User: How can a small helical binder cover a long, leucine-rich surface while also satisfying the amides and charges along its rim? That is the problem posed by this site on an FH2 domain-containing protein from Neoptera.

The target sequence is MLVVAFLKDILQYLNALNTELQENGKLVCDLIQSVSAFRRELDIFEKDIAQQAFIHFSTILEYNENKEYSEEDTAMFVKLLGDLRNEFASKFQDFAQVRKLSSFSRMDICGC

The starting 64-residue minibinder is DVDYYIRRIRRNIRNTVREYEAVEKAVEEAGEETPAAALSKARLTMIYKVYEFKLKLALKLKNL

A model of the two together, with the target as the first chain:
Amino acid sequence: MLVVAFLKDILQYLNALNTELQENGKLVCDLIQSVSAFRRELDIFEKDIAQQAFIHFSTILEYNENKEYSEEDTAMFVKLLGDLRNEFASKFQDFAQVRKLSSFSRMDICGC
Amino acid sequence: DVDYYIRRIRRNIRNTVREYEAVEKAVEEAGEETPAAALSKARLTMIYKVYEFKLKLALKLKNL
């Protein structure tokens, strides 16, 4: 049951990212920054959970009032975060291409 | 409840693809890609990739 709580917490962060990407007035550099910030959050989450710190996982904290986590569950969450981080990085590596495609778009306010 | 969530994500993906295709059709009719169209395509691509991640996680949740 902790894995369900863990996945719910991750999905909530992904929901927030999708909302952020859909905000009006965002430029390409703002979108890239939003994705980069989320990638950094995944790194932080992985390190926190490896030390059995669940401060960013409110659903897990609410579900497990004893705040005792097995090493098996912790290792599984670390592996899931690592896999997600790698897949996310791979799917967004094309942003260098998006930046090149928008190089003539220096009319863009943020000067990406 | 997971099945409802998966259906919503799949619907959002279809809508994102449809919107992307509409931008591409407008570019084709205009004969050139404006900076605004390029921004729209980049935004929709990023949104699509995030929905794809959400779908992958929701499917993992369903299989638990």
């Amino acid at each position: 049951m902790l894995v369900v709580a863990f996945l719910k917490d991750i999905l909530q962060y992904l929901n927030a990212l999708n909302t952020e990407l859909q905000e009006n007035g965002k430029l390409v550099c703002d979108l890239i920054q939003s994705v980069s910030a989320f990638r950094r959050e995944l790194d932080i989450f992985e390190k926190d959970i490896a030390q059995q710190a669940f401060i960013h996982f409110s659903t897990i904290l609410e579900y497990n009032e004893n705040k005792e986590y097995s090493e098996e569950d912790t290792a599984m969450f670390v592996k899931l975060l690592g896999d997600l981080r790698n897949e996310f990085a791979s799917k967004f590596q094309d942003f260098a291409q998006v930046r090149k495609l928008s190089s003539f778009s220096r009319m863009d306010i943020c000067g990406c | 409840d997971v099945d409802y969530y998966i259906r919503r994500i799949r619907r959002n993906i279809r809508n994102t693809v449809r919107e992307y295709e509409a931008v591409e059709k407008a570019v084709e009719e205009a004969g050139e890609e404006t900076p605004a169209a390029a921004l729209s395509k980049a935004r929709l691509t990023m949104i699509y990739k995030v929905y794809e991640f959400k779908l992958k996680l929701a499917l993992k949740l369903k299989n638990l």

Advisor: It has to fit nonpolar side chains to the floor without stranding polar groups at the edges. The binder's second helix lies along the site, and its first contributes near one end. All structures and effects on binding here are presumably reasonable estimates from a structure prediction model, not measurements. Each trial alters the parent, meaning the best design so far.

User: What do M46I and F53Y do in the second helix?

Advisor: Predicted binding is weaker. Binder Ile46 keeps methionine's contacts with target Leu21, Leu31 and Phe92 but misses Phe95. Tyr53 trades target Lys91 for Leu14, bringing a hydroxyl into largely nonpolar surroundings. Either change could be responsible.

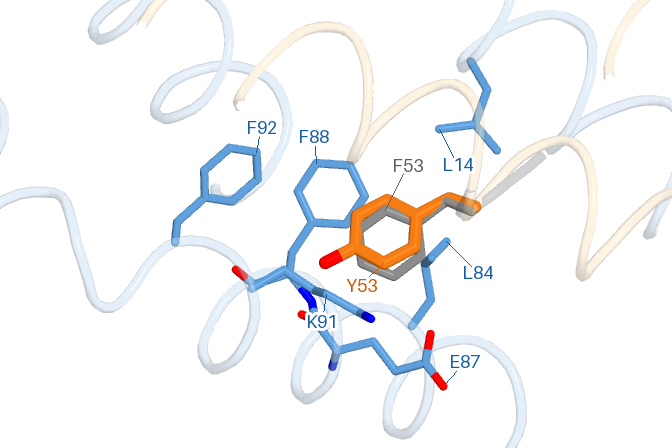
F53Y near target Leu14, Leu84, Glu87 and Phe88, with the old side chain gray, the new one orange and target residues blue. Only one of the repeated predictions is pictured each time, with dashes for its possible hydrogen bonds; the discussion ignores those that don't recur across predictions.

User: What about F53Y with L64D, at the binder's tail?

Advisor: Computed binding goes down sharply. Tyr53 now hydrogen-bonds to the backbone of target Leu84 but leaves Glu87, Phe88 and Lys91. Asp64 only grazes target Val3, which leucine covered. The new bond probably cannot repay the lost packing.

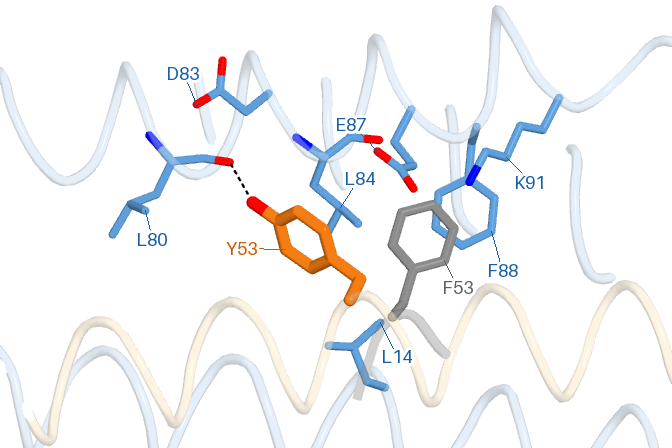
F53Y beside target Leu14, Leu84, Glu87 and Phe88.

User: And Y5H, in the first helix, with L64E?

Advisor: The pair is computed to be unfavorable. His5 gives up tyrosine's contact with target Leu11 and its hydrogen bond to Asn15, while Glu64 leaves Val3. Neither finds a steady partner, so the starting design remains the parent.

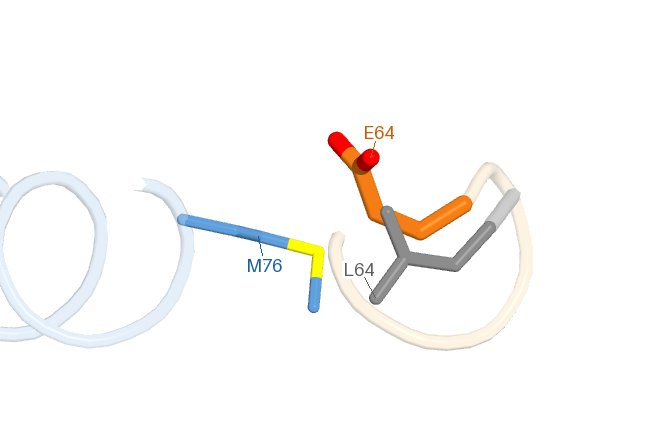
L64E near target Met76, with the old binder laid onto the new pose.

User: How do the conservative changes I47L and K56R fare?

Advisor: Predicted affinity is higher, and both carry forward. Leu47 adds target Asn18 to its contacts with Leu21 and Gln22. Arg56 retains the salt bridge to target Glu87 and also lies against that residue. Binder Lys54 gains a hydrogen bond to Asn18. Closer fit along the rim may explain the gain, though neither change is isolated.

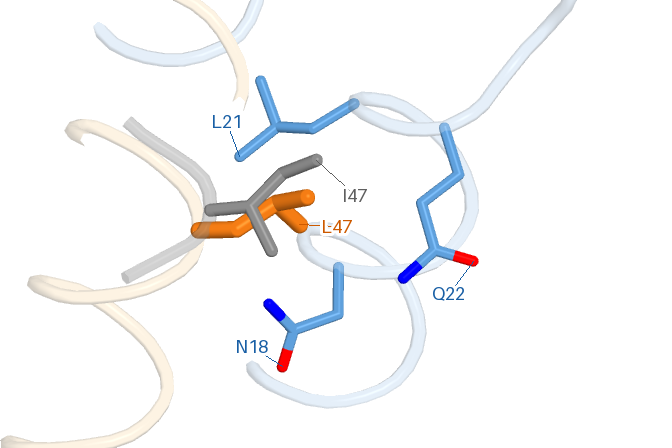
I47L beside target Asn18, Leu21 and Gln22.

User: What happens with R43M and Y51A?

Advisor: This variant is inferior by the score. Arg43 hydrogen-bonds to the backbone of target Leu21 and Glu23, which methionine's side chain cannot do. Ala51 loses tyrosine's contact with target Asn18 and its bond to Gln22. Both plausibly leave the polar edge less satisfied.

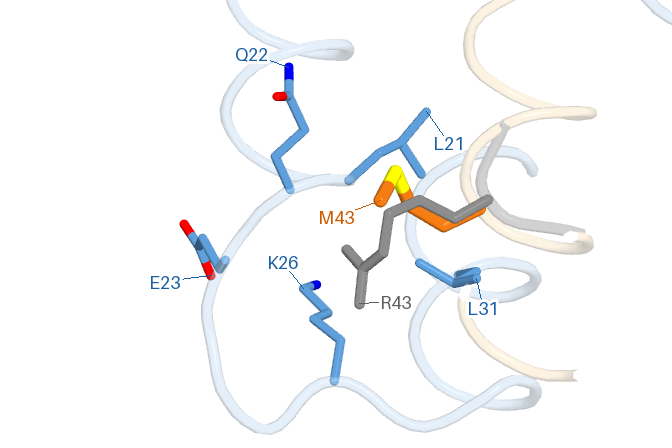
R43M near target Leu21, Gln22, Glu23 and Leu31.

User: Suppose R43Y is combined with K54R?

Advisor: Predicted binding is much weaker, and the binder has no reliable placement. In the parent, Arg43 holds the target backbone, while Lys54 lies across target Leu11 and Leu14 and bonds to Asn15 and Asn18. Without a dependable structure, contacts cannot show which replacement does the damage.

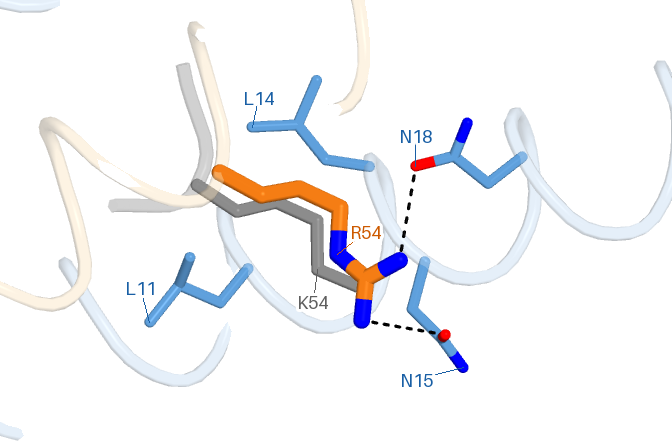
K54R with target Leu11, Leu14, Asn15 and Asn18.

User: What comes of E52D, K60L and L61G?

Advisor: Computed binding goes down. Asp52 preserves the salt bridge to target Lys91, and Leu60 touches Leu7 as lysine did. Gly61, however, scarcely reaches target Val4 and Leu7, which leucine covered. Glycine also destabilizes helices, making it the likeliest cause.

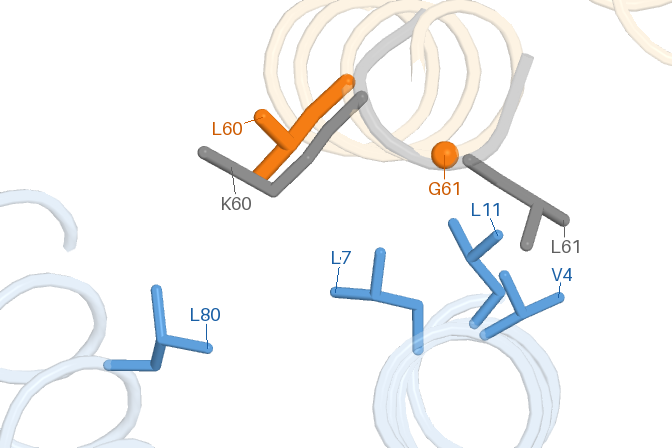
L61G and K60L near target Val4, Leu7 and Leu80.

User: And F53I by itself?

Advisor: Predicted affinity is much higher, and this becomes the parent. Ile53 keeps target Glu87, Phe88 and Lys91 while releasing Leu84. The binder shifts, bringing its Val2, Tyr5 and Leu57 against target Leu7, although hydrogen bonds to Asn15 and Gln22, from Tyr5 and Tyr51, disappear. A smaller aliphatic side chain seems to let the binder seat better than a ring does.

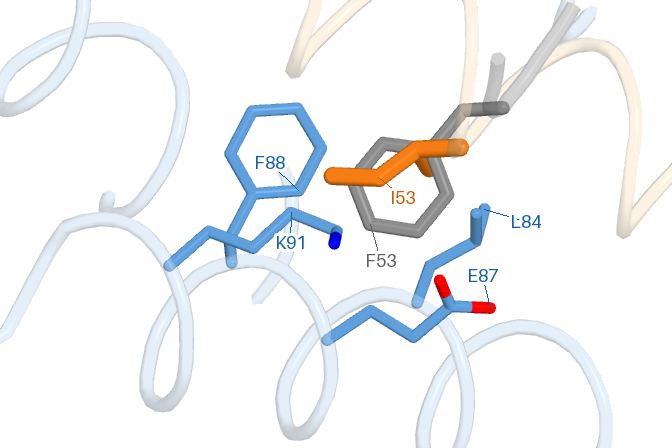
F53I among target Leu84, Glu87, Phe88 and Lys91.

User: Does removing a charge with K54Q matter?

Advisor: Predicted binding is essentially unchanged, so the parent keeps lysine. Gln54 still spans target Leu11 and Leu14 and bonds to Asn15, losing the bond to Asn18. The positive charge appears dispensable.

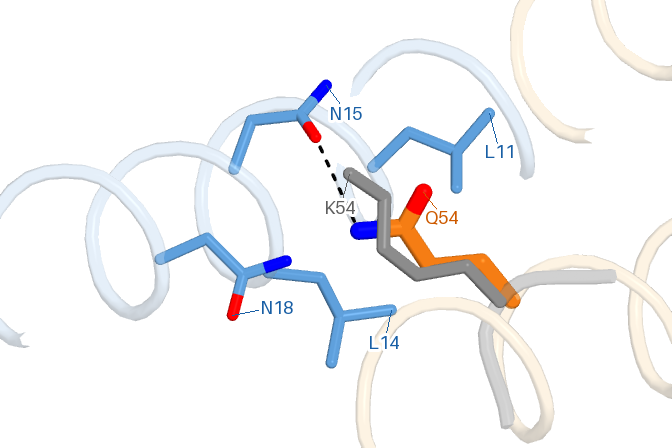
K54Q beside target Leu11, Leu14, Asn15 and Asn18.

User: What about Y51Q with L61E?

Advisor: Together they are computed to be strongly unfavorable. Gln51 hardly meets target Asn18, where tyrosine rested. Glu61 trades target Val3 and Leu80 for Val4, staying beside Leu7. The binder shifts, and its Val2 and Tyr5 leave Leu7. A carboxylate on this greasy patch is a plausible cause.

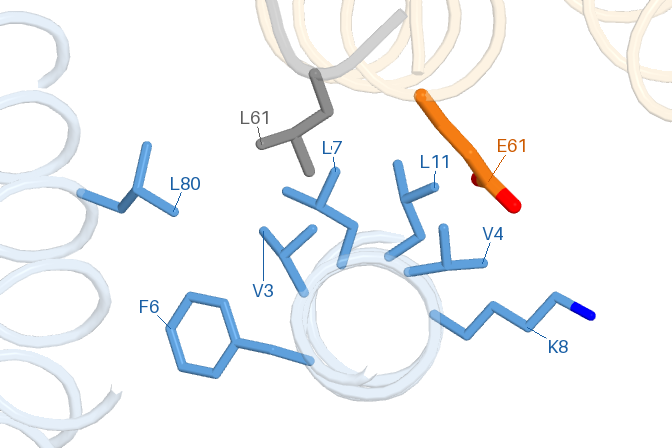
L61E near target Val3, Val4, Leu7 and Leu80.

User: How about the neighboring changes I53R and K54S?

Advisor: Computed binding falls steeply, and no trustworthy arrangement emerges. Arginine would put a charge where Ile53 meets target Phe88, near the positive Lys91. Serine would shorten the side chain covering target Leu11 and Leu14. Both explanations are inferences from the parent's structure.

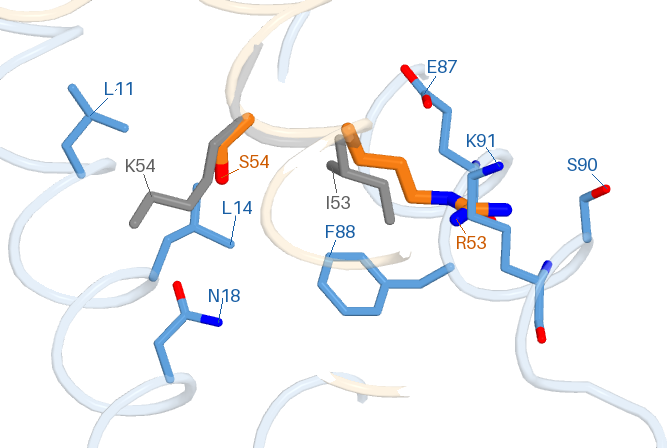
I53R and K54S near target Leu11, Leu14, Phe88 and Lys91, with the variant laid onto the earlier design's pose.

User: What if L47I, K54Q and L61V come together?

Advisor: The result is superior by the score, and all three enter the parent. The restored Ile47 keeps leucine's contacts and adds a backbone hydrogen bond to target Asn18. Gln54 bonds to Asn15 but not Asn18, and Val61 holds target Val3 and Leu7 while leaving Leu80. The first helix also engages further: binder Val2, Tyr5 and Ile9 gain target Val4, Lys8 and Leu11, respectively. K54Q alone was neutral, so the benefit probably involves the other changes.

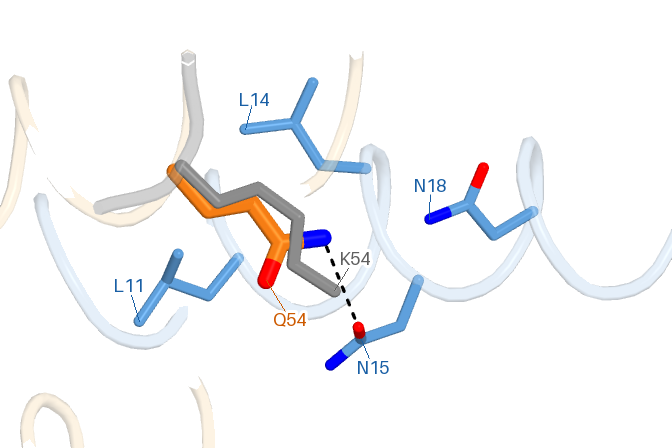
K54Q with target Leu11, Leu14, Asn15 and Asn18.

User: What do R43Y, L57I and A58W do?

Advisor: Predicted affinity is far lower. Tyr43 touches target Leu31 but forfeits arginine's backbone bonds. Ile57 gains target Leu11 while losing Ile10, Leu80 and Leu84. Trp58 meets Leu11 where alanine met Leu7, and binder Val2 and Tyr5 leave Leu7. The large ring may crowd out the first helix, but each change could contribute.

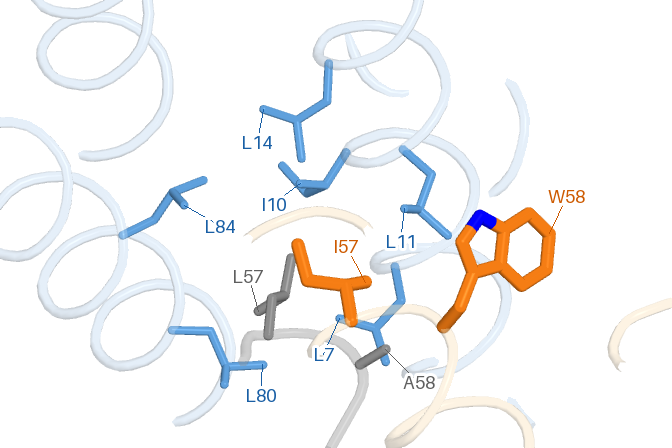
L57I and A58W among target Leu7, Ile10, Leu11, Leu80 and Leu84.

User: And the outlying changes E33N, A38E and L64M?

Advisor: They are computed to be roughly neutral and are not kept. Binder loop position 33 has no steady partner either way. Glu38 loses alanine's contact with target Phe104, while Met64 exchanges Val3 for Leu80 and retains Met76. The margins seem fairly tolerant.

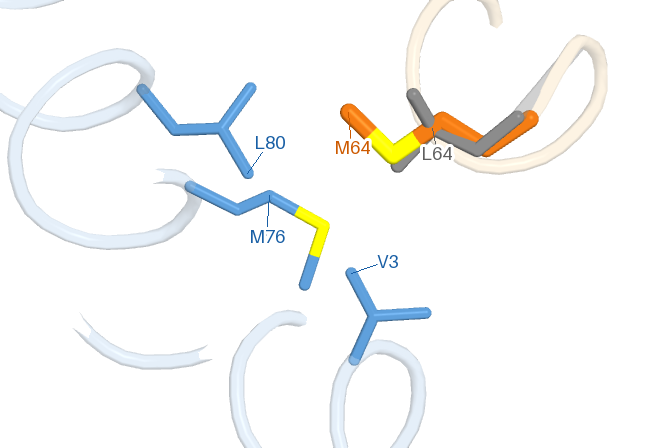
L64M near target Val3, Met76 and Leu80.

User: What does Q54V do alone?

Advisor: It makes predicted binding much weaker. Valine still touches target Leu11 and Leu14 but cannot hydrogen-bond to Asn15. Elsewhere, binder Ile47 loses its bond to Asn18, and Tyr5 and Ile9 slip off Leu7 and Leu11. A branched, wholly nonpolar side chain may sit poorly where the leucines meet the amide rim.

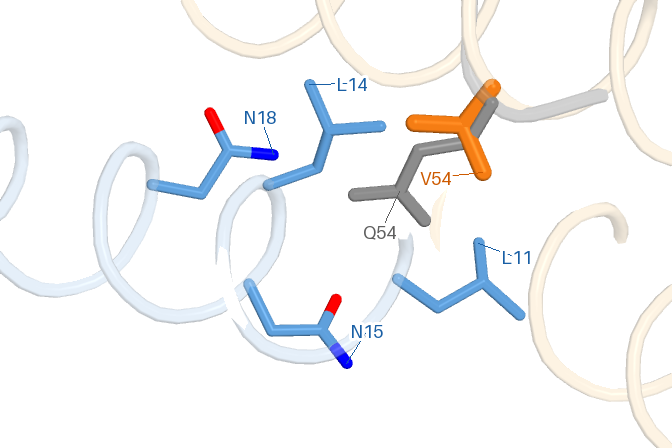
Q54V beside target Leu11, Leu14, Asn15 and Asn18.

User: And M46V?

Advisor: Predicted affinity stays about level, so Met46 remains. Valine keeps target Leu21 and Phe92 and picks up Phe95 in place of Leu31 and Val35. This pocket apparently accepts more than one hydrophobic shape.

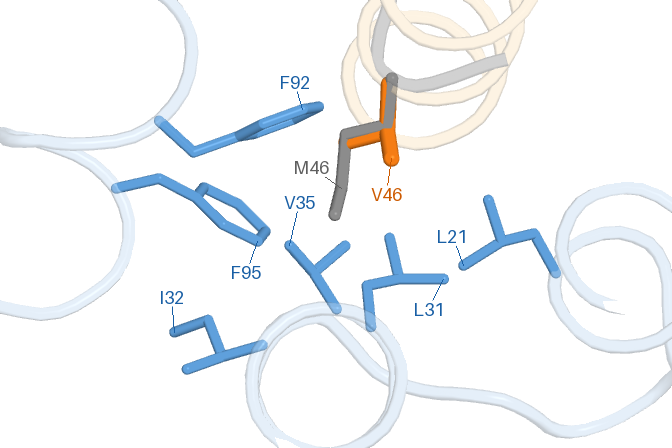
M46V among target Leu21, Leu31, Val35, Phe92 and Phe95.

User: How do Y5F and V50F fare?

Advisor: Computed binding goes down by a large margin. Phe5 preserves tyrosine's contacts with target Leu7, Lys8 and Leu11. Phe50 reaches target Leu21, Val35 and Phe88 but abandons Leu14 and Asn18, while binder Met46 loses Val35 and Ile47 its bond to Asn18. That suggests the ring at 50 displaces its neighbors.

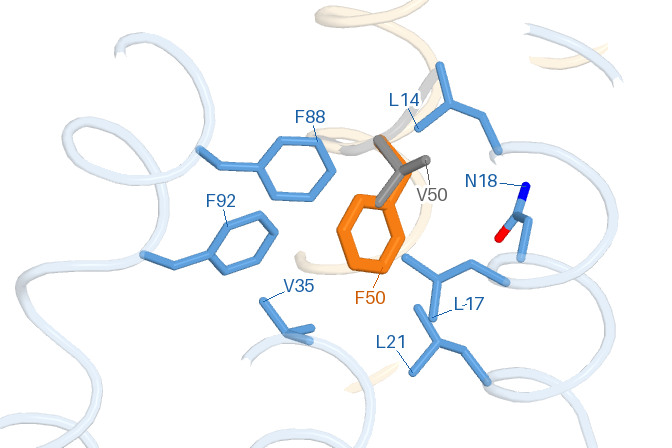
V50F among target Leu14, Leu17, Leu21, Val35, Phe88 and Phe92.

User: What about Y5H, R43M and V50P?

Advisor: Predicted binding is weaker. His5 retains only target Leu11. Met43 swaps the backbone bonds for contact with target Val28 and Leu31. Pro50 loses Leu14 and Asn18 and may distort the helix. New hydrogen bonds to target Asn15, Asn18 and Gln22 evidently do not compensate.

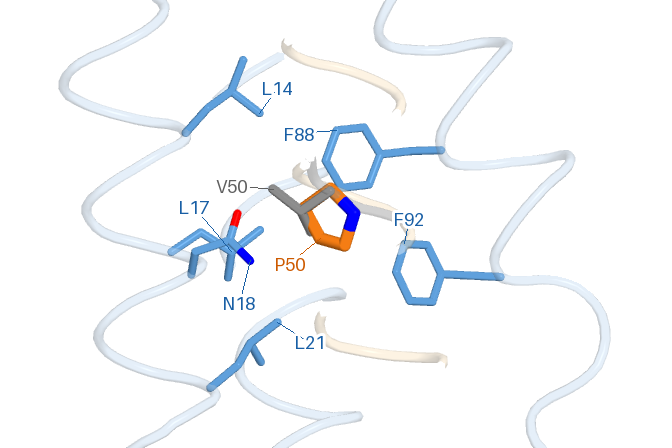
V50P near target Leu14, Leu17, Asn18 and Phe92.

User: And I53L with Q54S?

Advisor: Computed binding hardly moves, and the parent stays. Leu53 meets target Glu87, Phe88 and Lys91, as isoleucine did. Ser54 only brushes Leu11 and Leu14 and lacks the Asn15 bond, while binder Lys60 gains a salt bridge to Glu87. Losing the Asn15 bond is therefore unlikely to explain the Q54V result fully.

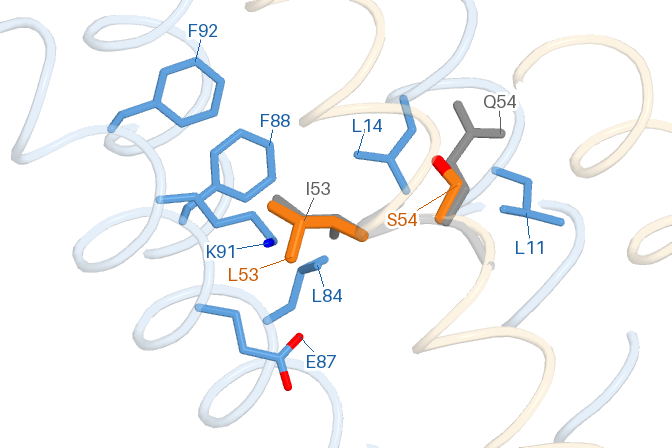
I53L and Q54S near target Leu11, Leu14, Glu87, Phe88 and Lys91.

User: Which design is best overall?

Advisor: The one carrying F53I, K54Q, K56R and L61V. Its predicted binding is much stronger than the starting design's, and its interface is modelled with confidence.

Its sequence is DVDYYIRRIRRNIRNTVREYEAVEKAVEEAGEETPAAALSKARLTMIYKVYEIQLRLALKVKNL

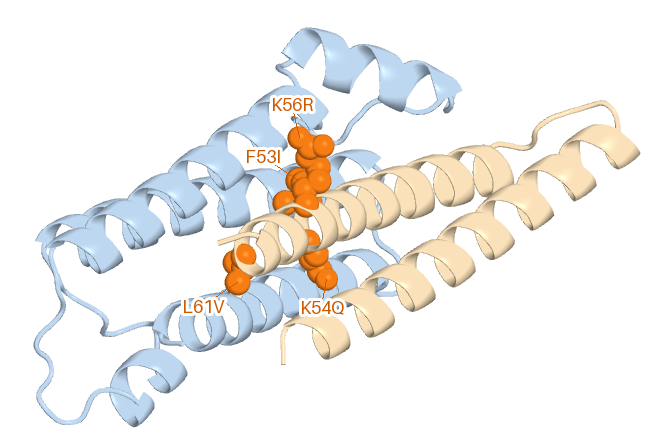
The whole final complex, with the target pale blue, the binder pale orange and side chains that differ from the start as orange spheres.

User: So what does this target want from a binder?

Advisor: The predictions favor a helix with a modestly sized aliphatic stripe. Binder Met46 or valine fits by target Leu21 and Phe92, Val50 by Leu14 and Leu17, and Leu57 among Leu7, Ile10, Leu80 and Leu84. The clearest gain comes from isoleucine at 53, against target Phe88, and leucine also seems acceptable there. Binder Val61, Leu64 and the first helix cover the patch around target Val3, Leu7 and Leu11.

Along the rim, they favor binder Arg43 bonding to the target backbone, glutamine or lysine at 54 beside target Asn15, and salt bridges from binder Glu52 to target Lys91 and from Arg56 to Glu87.

They disfavor phenylalanine at 53 and valine at 54 most directly. With less certainty, since these came with other changes, they argue against replacing Arg43, rings at 50 or 58, tyrosine or arginine at 53, histidine at 5, glycine at 61, and acids at 61 or 64.